An exposed aromatic side chain, a phenylalanine on a strand, is the most distinctive feature of this site on 4a-hydroxytetrahydrobiopterin dehydratase from Pseudomonadota. The binder is a 63-residue minibinder. Every structure and every effect described here comes from computation, not from experiment.

Target sequence: MADLPPEGWQLQQKPLMLTRRFNFPGYAQTRKFLDDLAVLSERDGCYPDLNFGKTHVSVTIAAAGAELSAAESDFAAAANQLAGKIE

Starting binder sequence: MSEEEIFREIREYIEKGKIDEVYRLIEELERRIKEAKSDKERKELKEVLDFIKLALYYYFIRR

A model of the two together, with the target as the first chain:
Amino acid sequence: MADLPPEGWQLQQKPLMLTRRFNFPGYAQTRKFLDDLAVLSERDGCYPDLNFGKTHVSVTIAAAGAELSAAESDFAAAANQLAGKIE
Amino acid sequence: MSEEEIFREIREYIEKGKIDEVYRLIEELERRIKEAKSDKERKELKEVLDFIKLALYYYFIRR
Repeated sequence: MADLPPEGWQLQQKPLMLTRRFNFPGYAQTRKFLDDLAVLSERDGCYPDLNFGKTHVSVTIAAAGAELSAAESDFAAAANQLAGKIE
Repeated sequence: MSEEEIFREIREYIEKGKIDEVYRLIEELERRIKEAKSDKERKELKEVLDFIKLALYYYFIRR
């Protein structure tokens, strides 16, 4: 049975990656989320591609190997928790 | 000029590698922050400047 992506994330094939866009009320919240993600990245060793503006962050976690790892999926789920605490 | 348009234009400059233009914008923003006549204007300008510095940081560490 194939694993499902964390809630709100898109699983893309070719290339293999998880993507999600997070939206916030203003820049202060967007910046807080980016700071929290950086801390999570340093802890877990997962460094997603980030595309952000005043009120959004688009996060892309590309598979380091041929398959998405549990660590990569766990990072996506942890990012959801970080975003939830800001809104 | 709307704040979202400013943020979008700055990101486009950085993604296109127009880094000299971004540094000129930083200098102009720092000048305007010093000359700002209201706390609201100063706060808005500081947010734009913070965004530029953050976007440049991410641009360079991904290269």

The phenylalanine is target Phe52. Around it lie Leu50, Asn51 and His56 on strands, Gly53 and Lys54 in a loop, and a helix carrying Tyr27, Arg31 and Leu34. The starting binder covers the site with helices 1 and 3. On helix 1, Glu3 forms a salt bridge with target Lys54, Phe7 lies against Tyr27 and Lys54, and Arg11 hydrogen-bonds to Asn51. On helix 3, Glu47, Asp50 and Phe51 meet Tyr27, Leu54 and Tyr58 cover Phe52, and Arg62 pairs with Asp49. This design is the first running best.

### Variant 1: Glu3, Phe7, Glu47 and Arg62

Combining E3R, F7V, E47N and R62I is predicted to diminish binding severely, and the running best stands. The model gives no reliable placement for this variant, so its new contacts are unknown. The old Glu3 and Arg62 paired with target Lys54 and Asp49. Arginine at position 3 would bring positive charge towards a lysine, a likely but unproven contributor.

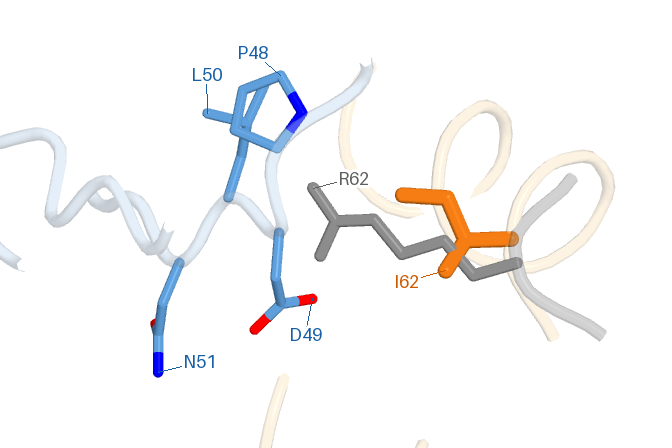
Close-up of R62I laid onto the earlier design's pose, with the old side chain gray, the new one orange and the target's Pro48, Asp49, Leu50 and Asn51 blue. The close-ups each come from a single predicted structure, whose polar contacts are dashed; the text goes by what most predictions agree on, which may be fewer bonds.

### Variant 2: Arg11 and Lys43

R11Y and K43H together are predicted to diminish binding greatly; neither is kept. Arg11 hydrogen-bonds to target Asn51 in the running best, whereas Lys43 has no lasting contact with the target. The variant's own pose is uncertain. The contacts do not explain the size of the loss, nor which replacement causes it.

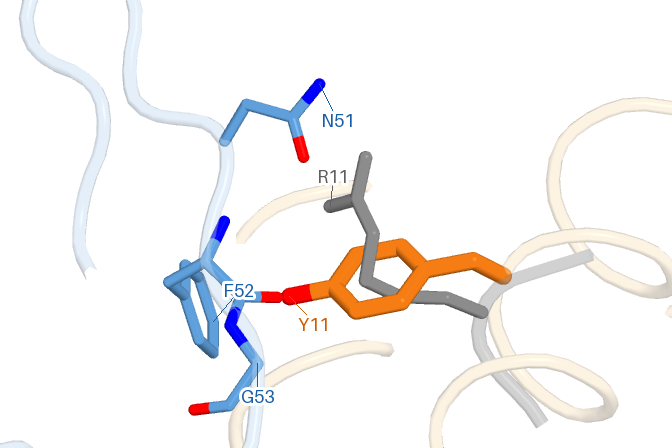
Close-up of R11Y laid onto the earlier design's pose, near target Asn51, Phe52 and Gly53.

### Variant 3: Glu3 and Phe7

With E3R and F7H, binding is again predicted to diminish sharply, leaving the running best unchanged. Glu3 and Phe7 both sit beside target Lys54, and Phe7 also covers Tyr27. No dependable pose shows what replaces these contacts. Losing a negative charge next to a lysine probably hurts, but the part played by histidine cannot be separated.

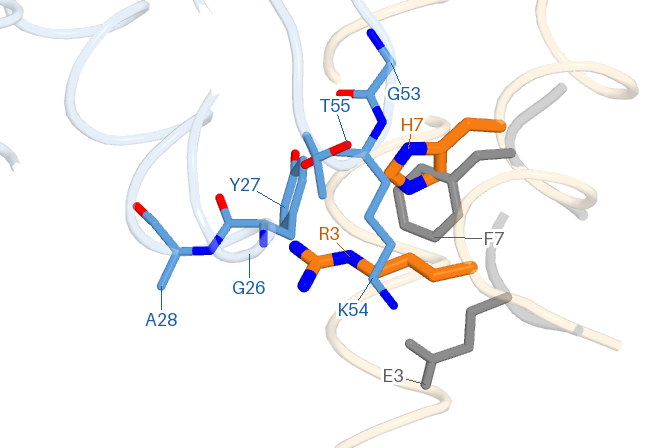
Close-up of F7H and E3R laid onto the earlier design's pose, near target Tyr27, Gly53 and Lys54.

### Variant 4: Glu3, Glu47, Phe51 and Arg62

E3P, E47F, F51V and R62N are jointly predicted to diminish binding by a wide margin, so none is carried forward. In the running best, the Phe51 side chain lies against target Tyr27, Phe52 and Gly53, while its backbone hydrogen-bonds to Tyr27. Valine is smaller and not aromatic, which may weaken this cover. The variant's placement is unreliable, and the blame cannot be divided.

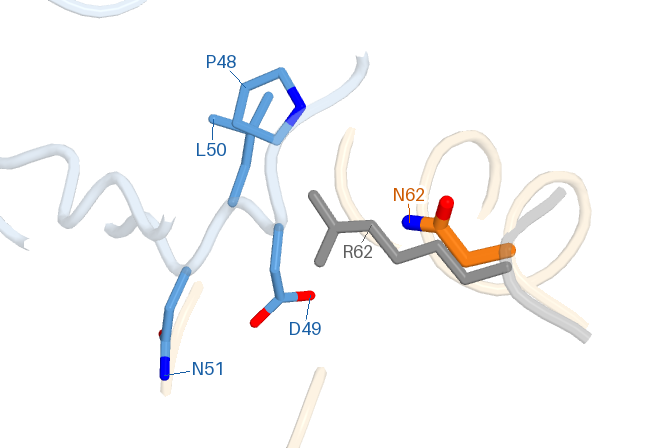
Close-up of R62N laid onto the earlier design's pose, near target Pro48, Asp49, Leu50 and Asn51.

### Variant 5: Glu3, Glu4, Arg62 and Arg63

The set E3D, E4S, R62N and R63Q is predicted to boost binding, and all four become part of the running best. Asp3 keeps the salt bridge with target Lys54, as expected from its retained negative charge. Ser4 stays only at the fringe of Lys54. Asn62 loses Arg62's pairing with Asp49, so that contact appears dispensable here. Residue 63 makes no lasting contact before or after, and the source of the gain is not isolated.

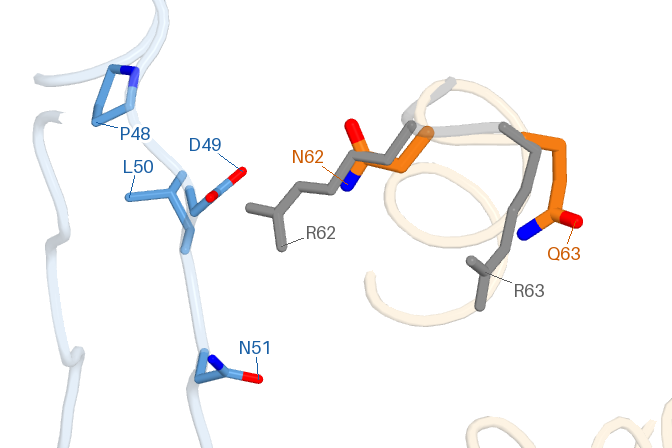
Close-up of R62N and R63Q, with target Pro48, Asp49, Leu50 and Asn51.

### Variant 6: Arg11 and Ile52

R11Y returns, now with I52G, and this pair is predicted to boost binding; both replacements are kept. In the preceding pose Arg11 rests on target Phe52. Tyr11 reaches Asn51, Phe52, Gly53 and His56, and hydrogen-bonds to Asn51. Its aromatic ring and polar group plausibly suit this mixed surface. Residue 52 of the binder touches nothing on the target either way, so its share is unknown. Elsewhere, Ser4 gains a hydrogen bond to Lys54, while Asp3 keeps only its salt bridge there.

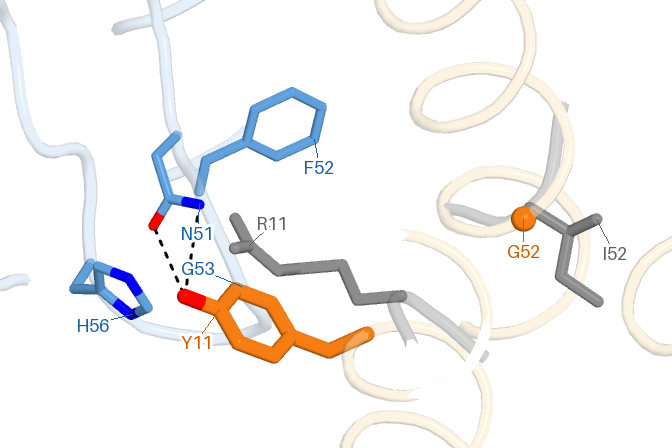
Close-up of R11Y and I52G, with target Asn51, Phe52, Gly53 and His56.

### Variant 7: Asp3, Phe7, Glu47 and Phe51

D3S, F7I, E47T and F51Y in combination are predicted to diminish binding heavily, and the running best is retained. Asp3 had paired with target Lys54; Phe7, Glu47 and Phe51 had all bordered Tyr27. Serine cannot supply the lost charge, and isoleucine is not aromatic, so both changes could contribute. Without a trustworthy pose, the four effects remain entangled.

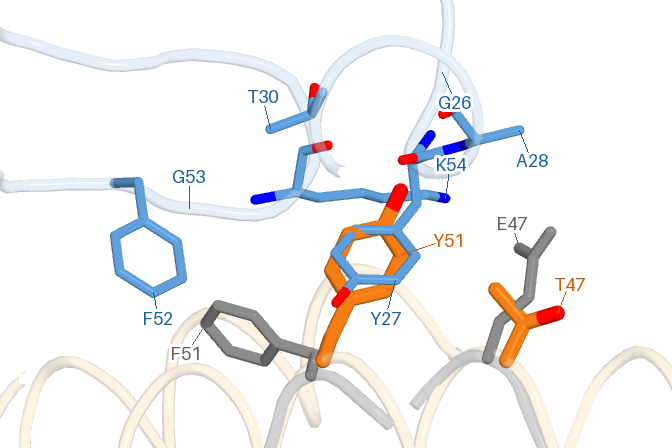
Close-up of F51Y and E47T laid onto the earlier design's pose, near target Tyr27, Phe52 and Gly53.

### Variant 8: Ser4, Phe7, Tyr11 and Asp50

Replacing four contact residues through S4T, F7L, Y11R and D50S is predicted to diminish binding drastically; nothing is carried over. Tyr11 had covered target Phe52 and its neighbours, and Asp50 had hydrogen-bonded to Tyr27 and paired with Arg31. Serine is uncharged and cannot preserve that salt bridge, a plausible part of the loss. The modelled placement is too uncertain to show more.

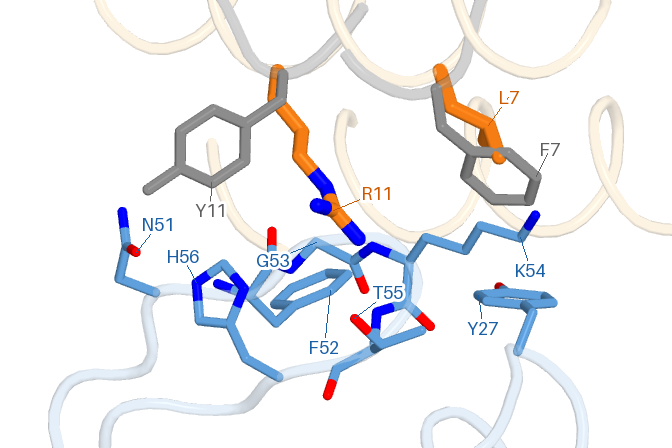
Close-up of Y11R and F7L laid onto the earlier design's pose, near target Tyr27, Phe52, Lys54 and His56.

### Variant 9: Asp3, Tyr11, Leu54 and Tyr58

D3Q, Y11M, L54E and Y58N are together predicted to diminish binding very strongly, and the running best remains in place. Three of these positions, 11, 54 and 58, contact target Phe52. Putting a charged glutamate where leucine had covered that ring is a likely handicap. The variant has no dependable pose, and the other three replacements may matter as much.

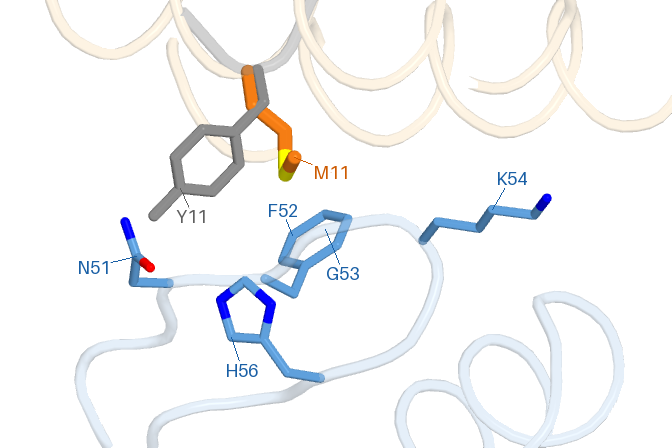
Close-up of Y11M laid onto the earlier design's pose, near target Asn51, Phe52, Gly53 and His56.

### Variant 10: Leu54

L54V, made alone, is predicted to leave binding essentially unchanged, and Leu54 stays in the running best. Both side chains rest on target Arg31 and Phe52. Valine is smaller but still hydrophobic, which probably explains why the exchange is tolerated.

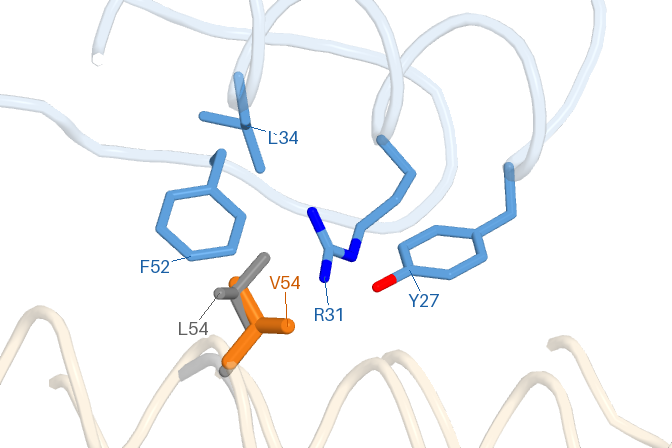
Close-up of L54V, with target Tyr27, Arg31, Leu34 and Phe52.

### Variant 11: Phe7

The single replacement F7Y is predicted to diminish binding, and Phe7 is kept. Tyrosine contacts the same target residues as phenylalanine did, Tyr27 and Lys54. The contact pattern therefore does not account for the loss; the added hydroxyl may be poorly accommodated in this background.

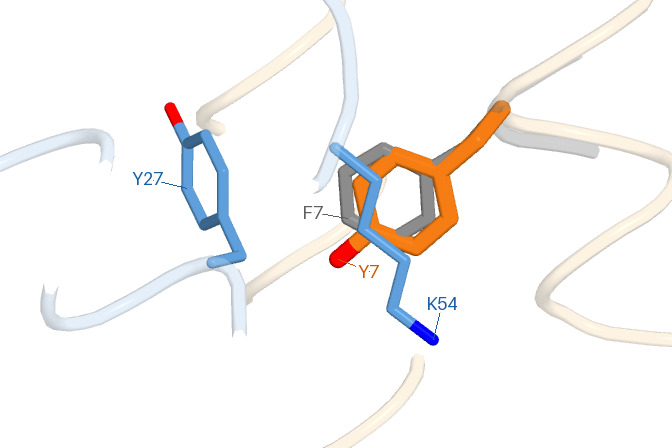
Close-up of F7Y, with target Tyr27 and Lys54.

### Variant 12: Ala55

A55S, again on its own, is predicted to boost binding and joins the running best. Residue 55 of the binder only grazes target Phe52, before and after. The gain is attributable to this replacement, but the contacts leave its cause unexplained.

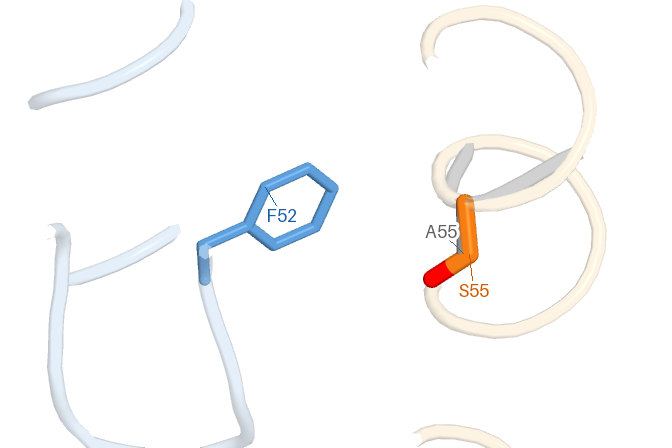
Close-up of A55S, with target Phe52.

### Variant 13: Phe7, Asp50, Leu54 and Tyr58

Enlarging three side chains with D50Y, L54F and Y58W while adding F7L is predicted to diminish binding profoundly, so the running best does not change. Asp50 had linked to target Tyr27 and Arg31, while Leu54 and Tyr58 had covered Phe52. The bulkier groups may crowd a closely fitted surface, and D50Y also removes a charge. The uncertain pose prevents any finer assignment.

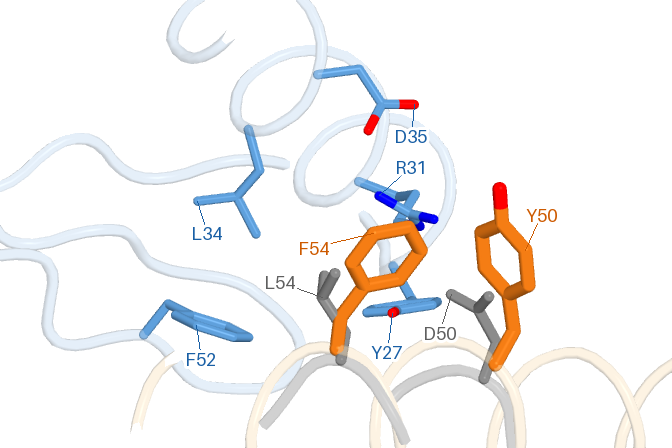
Close-up of D50Y and L54F laid onto the earlier design's pose, near target Tyr27, Arg31, Leu34 and Phe52.

### Variant 14: Phe7, Tyr11, Glu47 and Phe51

F7D, Y11L, E47A and F51W, taken together, are predicted to diminish binding to a large degree; all four are dropped. The original residues surround target Tyr27 and Phe52. Aspartate at position 7 exchanges an aromatic group for a charged one, an unlikely match for Tyr27. The resulting placement is unreliable, leaving the separate contributions unresolved.

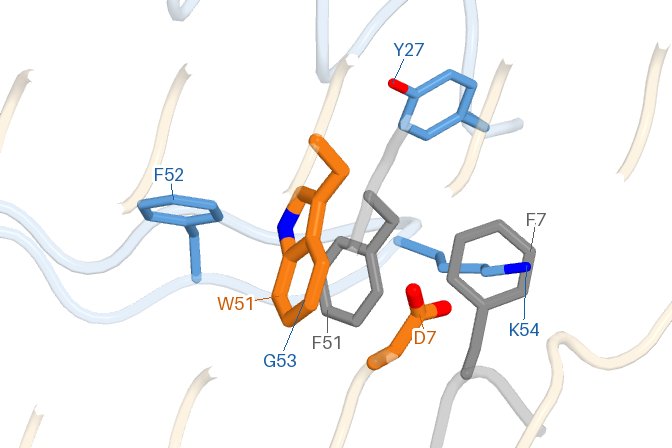
Close-up of F51W and F7D, with target Tyr27, Phe52, Gly53 and Lys54.

### Variant 15: Phe7, Glu47, Phe51 and Asn62

For F7M, E47T, F51Y and N62Q, the prediction is again strongly diminished binding, and the running best persists. Phe7, Glu47 and Phe51 all adjoin target Tyr27; Asn62 merely skirts Leu50. Methionine is hydrophobic but lacks an aromatic ring, which may be one weakness. The model offers no settled pose to separate it from the others.

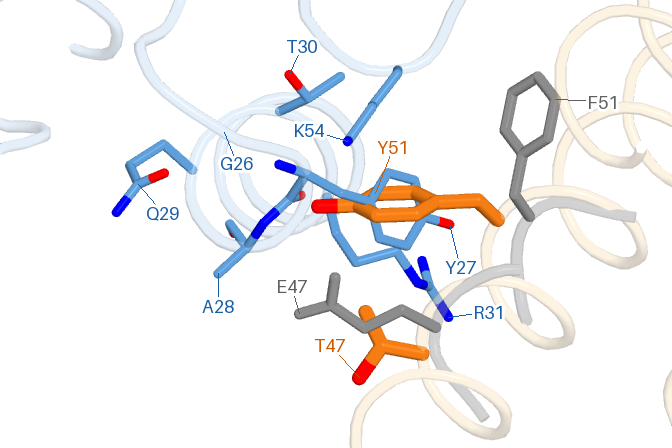
Close-up of F51Y and E47T laid onto the earlier design's pose, near target Tyr27, Ala28, Arg31 and Lys54.

### Variant 16: Asp50

D50W alone is predicted to diminish binding severely, and Asp50 is retained. That aspartate hydrogen-bonds to target Tyr27 and forms a salt bridge with Arg31. Tryptophan is uncharged and much larger, so it probably loses the ionic pairing and strains the fit. Here the loss belongs to one replacement, although its pose is uncertain.

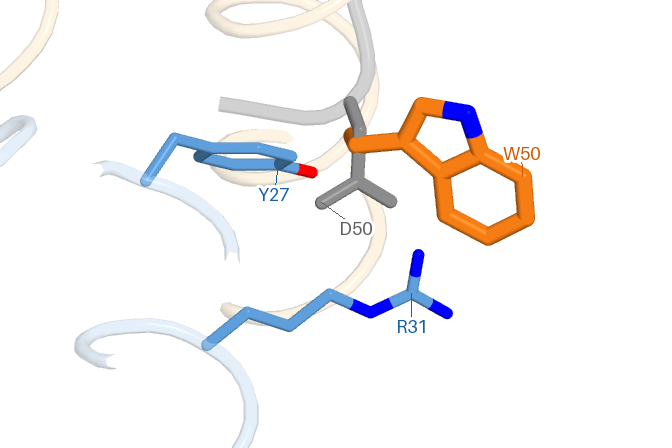
Close-up of D50W, with target Tyr27 and Arg31.

### Variant 17: Glu47 and Tyr58

E47D with Y58L is predicted to diminish binding markedly, despite a well-defined pose; neither is adopted. Asp47 still lies against target Tyr27. Leu58 keeps Phe52 but loses Leu50, and binder Tyr11 loses Gly53. Replacing an aromatic residue with a smaller one plausibly thins the cover, although the pair does not isolate Y58L.

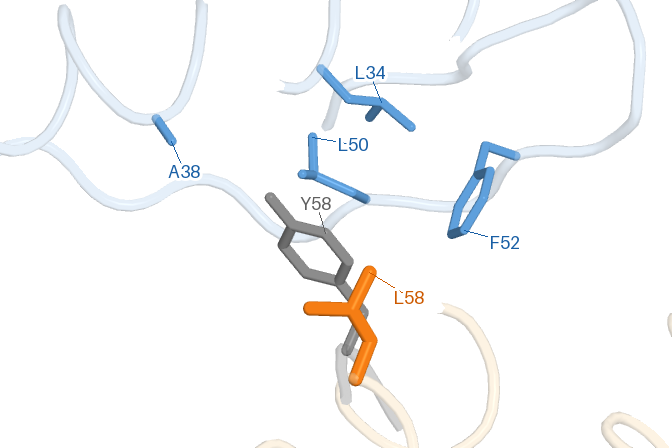
Close-up of Y58L, with target Leu34, Ala38, Leu50 and Phe52.

### Variant 18: Phe7

F7Q, a lone replacement, is predicted to diminish binding greatly, so Phe7 remains. Phenylalanine had covered target Tyr27 and Lys54. Glutamine is polar and has no aromatic ring, making it a likely poor substitute, though the variant's pose cannot be trusted in detail.

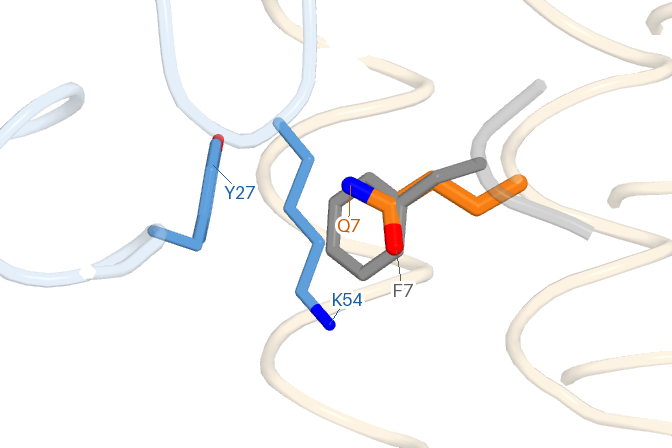
Close-up of F7Q laid onto the earlier design's pose, near target Tyr27 and Lys54.

### Variant 19: Ser4, Phe7, Ile19 and Leu54

S4D, F7Y, I19T and L54V together are predicted to boost binding, and all four enter the running best. Asp4 replaces Ser4's hydrogen bond to target Lys54 with a salt bridge, a sensible match of opposite charges. Tyr7 and Val54 retain their predecessors' contacts, while residue 19 touches nothing on the target before or after. The gain belongs to the set, even though F7Y alone was unfavorable and L54V alone neutral.

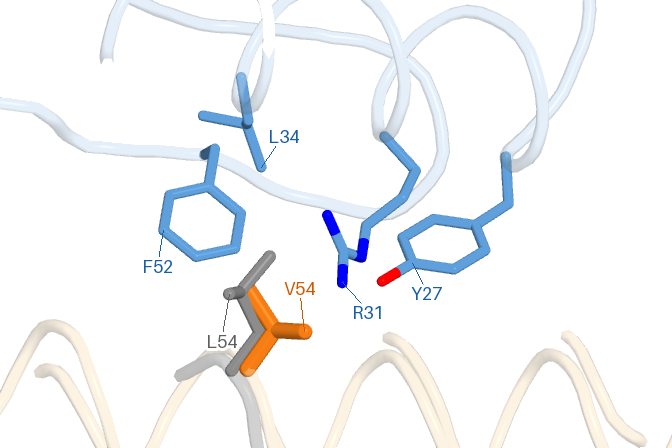
Close-up of L54V, with target Tyr27, Arg31, Leu34 and Phe52.

### Overall best and what the site favors

The last variant is the overall best, and relative to the starting design it is predicted to boost binding by a large margin.

Final binder sequence: MSDDEIYREIYEYIEKGKTDEVYRLIEELERRIKEAKSDKERKELKEVLDFGKVSLYYYFINQ

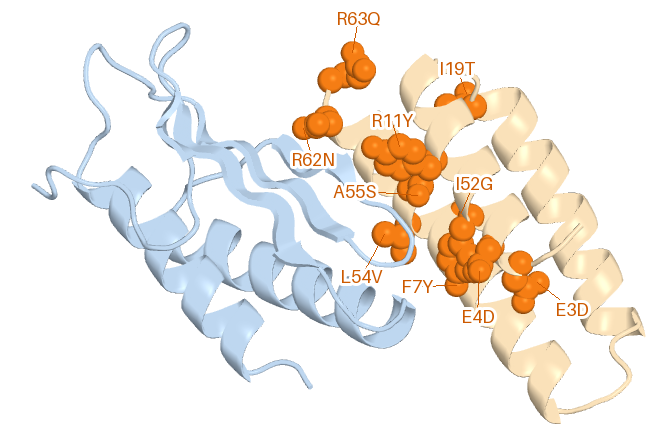
The whole final complex, with the target pale blue, the binder pale orange and the side chains that differ from the start shown as orange spheres.

The predictions favor an acidic residue near target Lys54, supplied by Asp4 in the final design. Arginine at position 3 appears only in losing combinations. Position 7 favors an aromatic side chain against Tyr27 and Lys54: glutamine fails alone, while tyrosine is acceptable only in the last combination. At position 11, tyrosine serves Asn51, Phe52, Gly53 and His56 well, although it also occurs in an early losing pair.

On helix 3, Asp50 is best kept for Tyr27 and Arg31; tryptophan there is clearly unfavorable. Position 54 accepts leucine or valine over Arg31 and Phe52, whereas glutamate and phenylalanine occur only in losing sets. Glu47, Phe51 and Tyr58 also look worth preserving, with less certainty, because their replacements were never tested alone. Serine at position 55 helps for reasons the contacts do not reveal, and Arg62's salt bridge with Asp49 can be given up. Above all, the predictions advise against replacing several contact residues at once around Tyr27 and Phe52.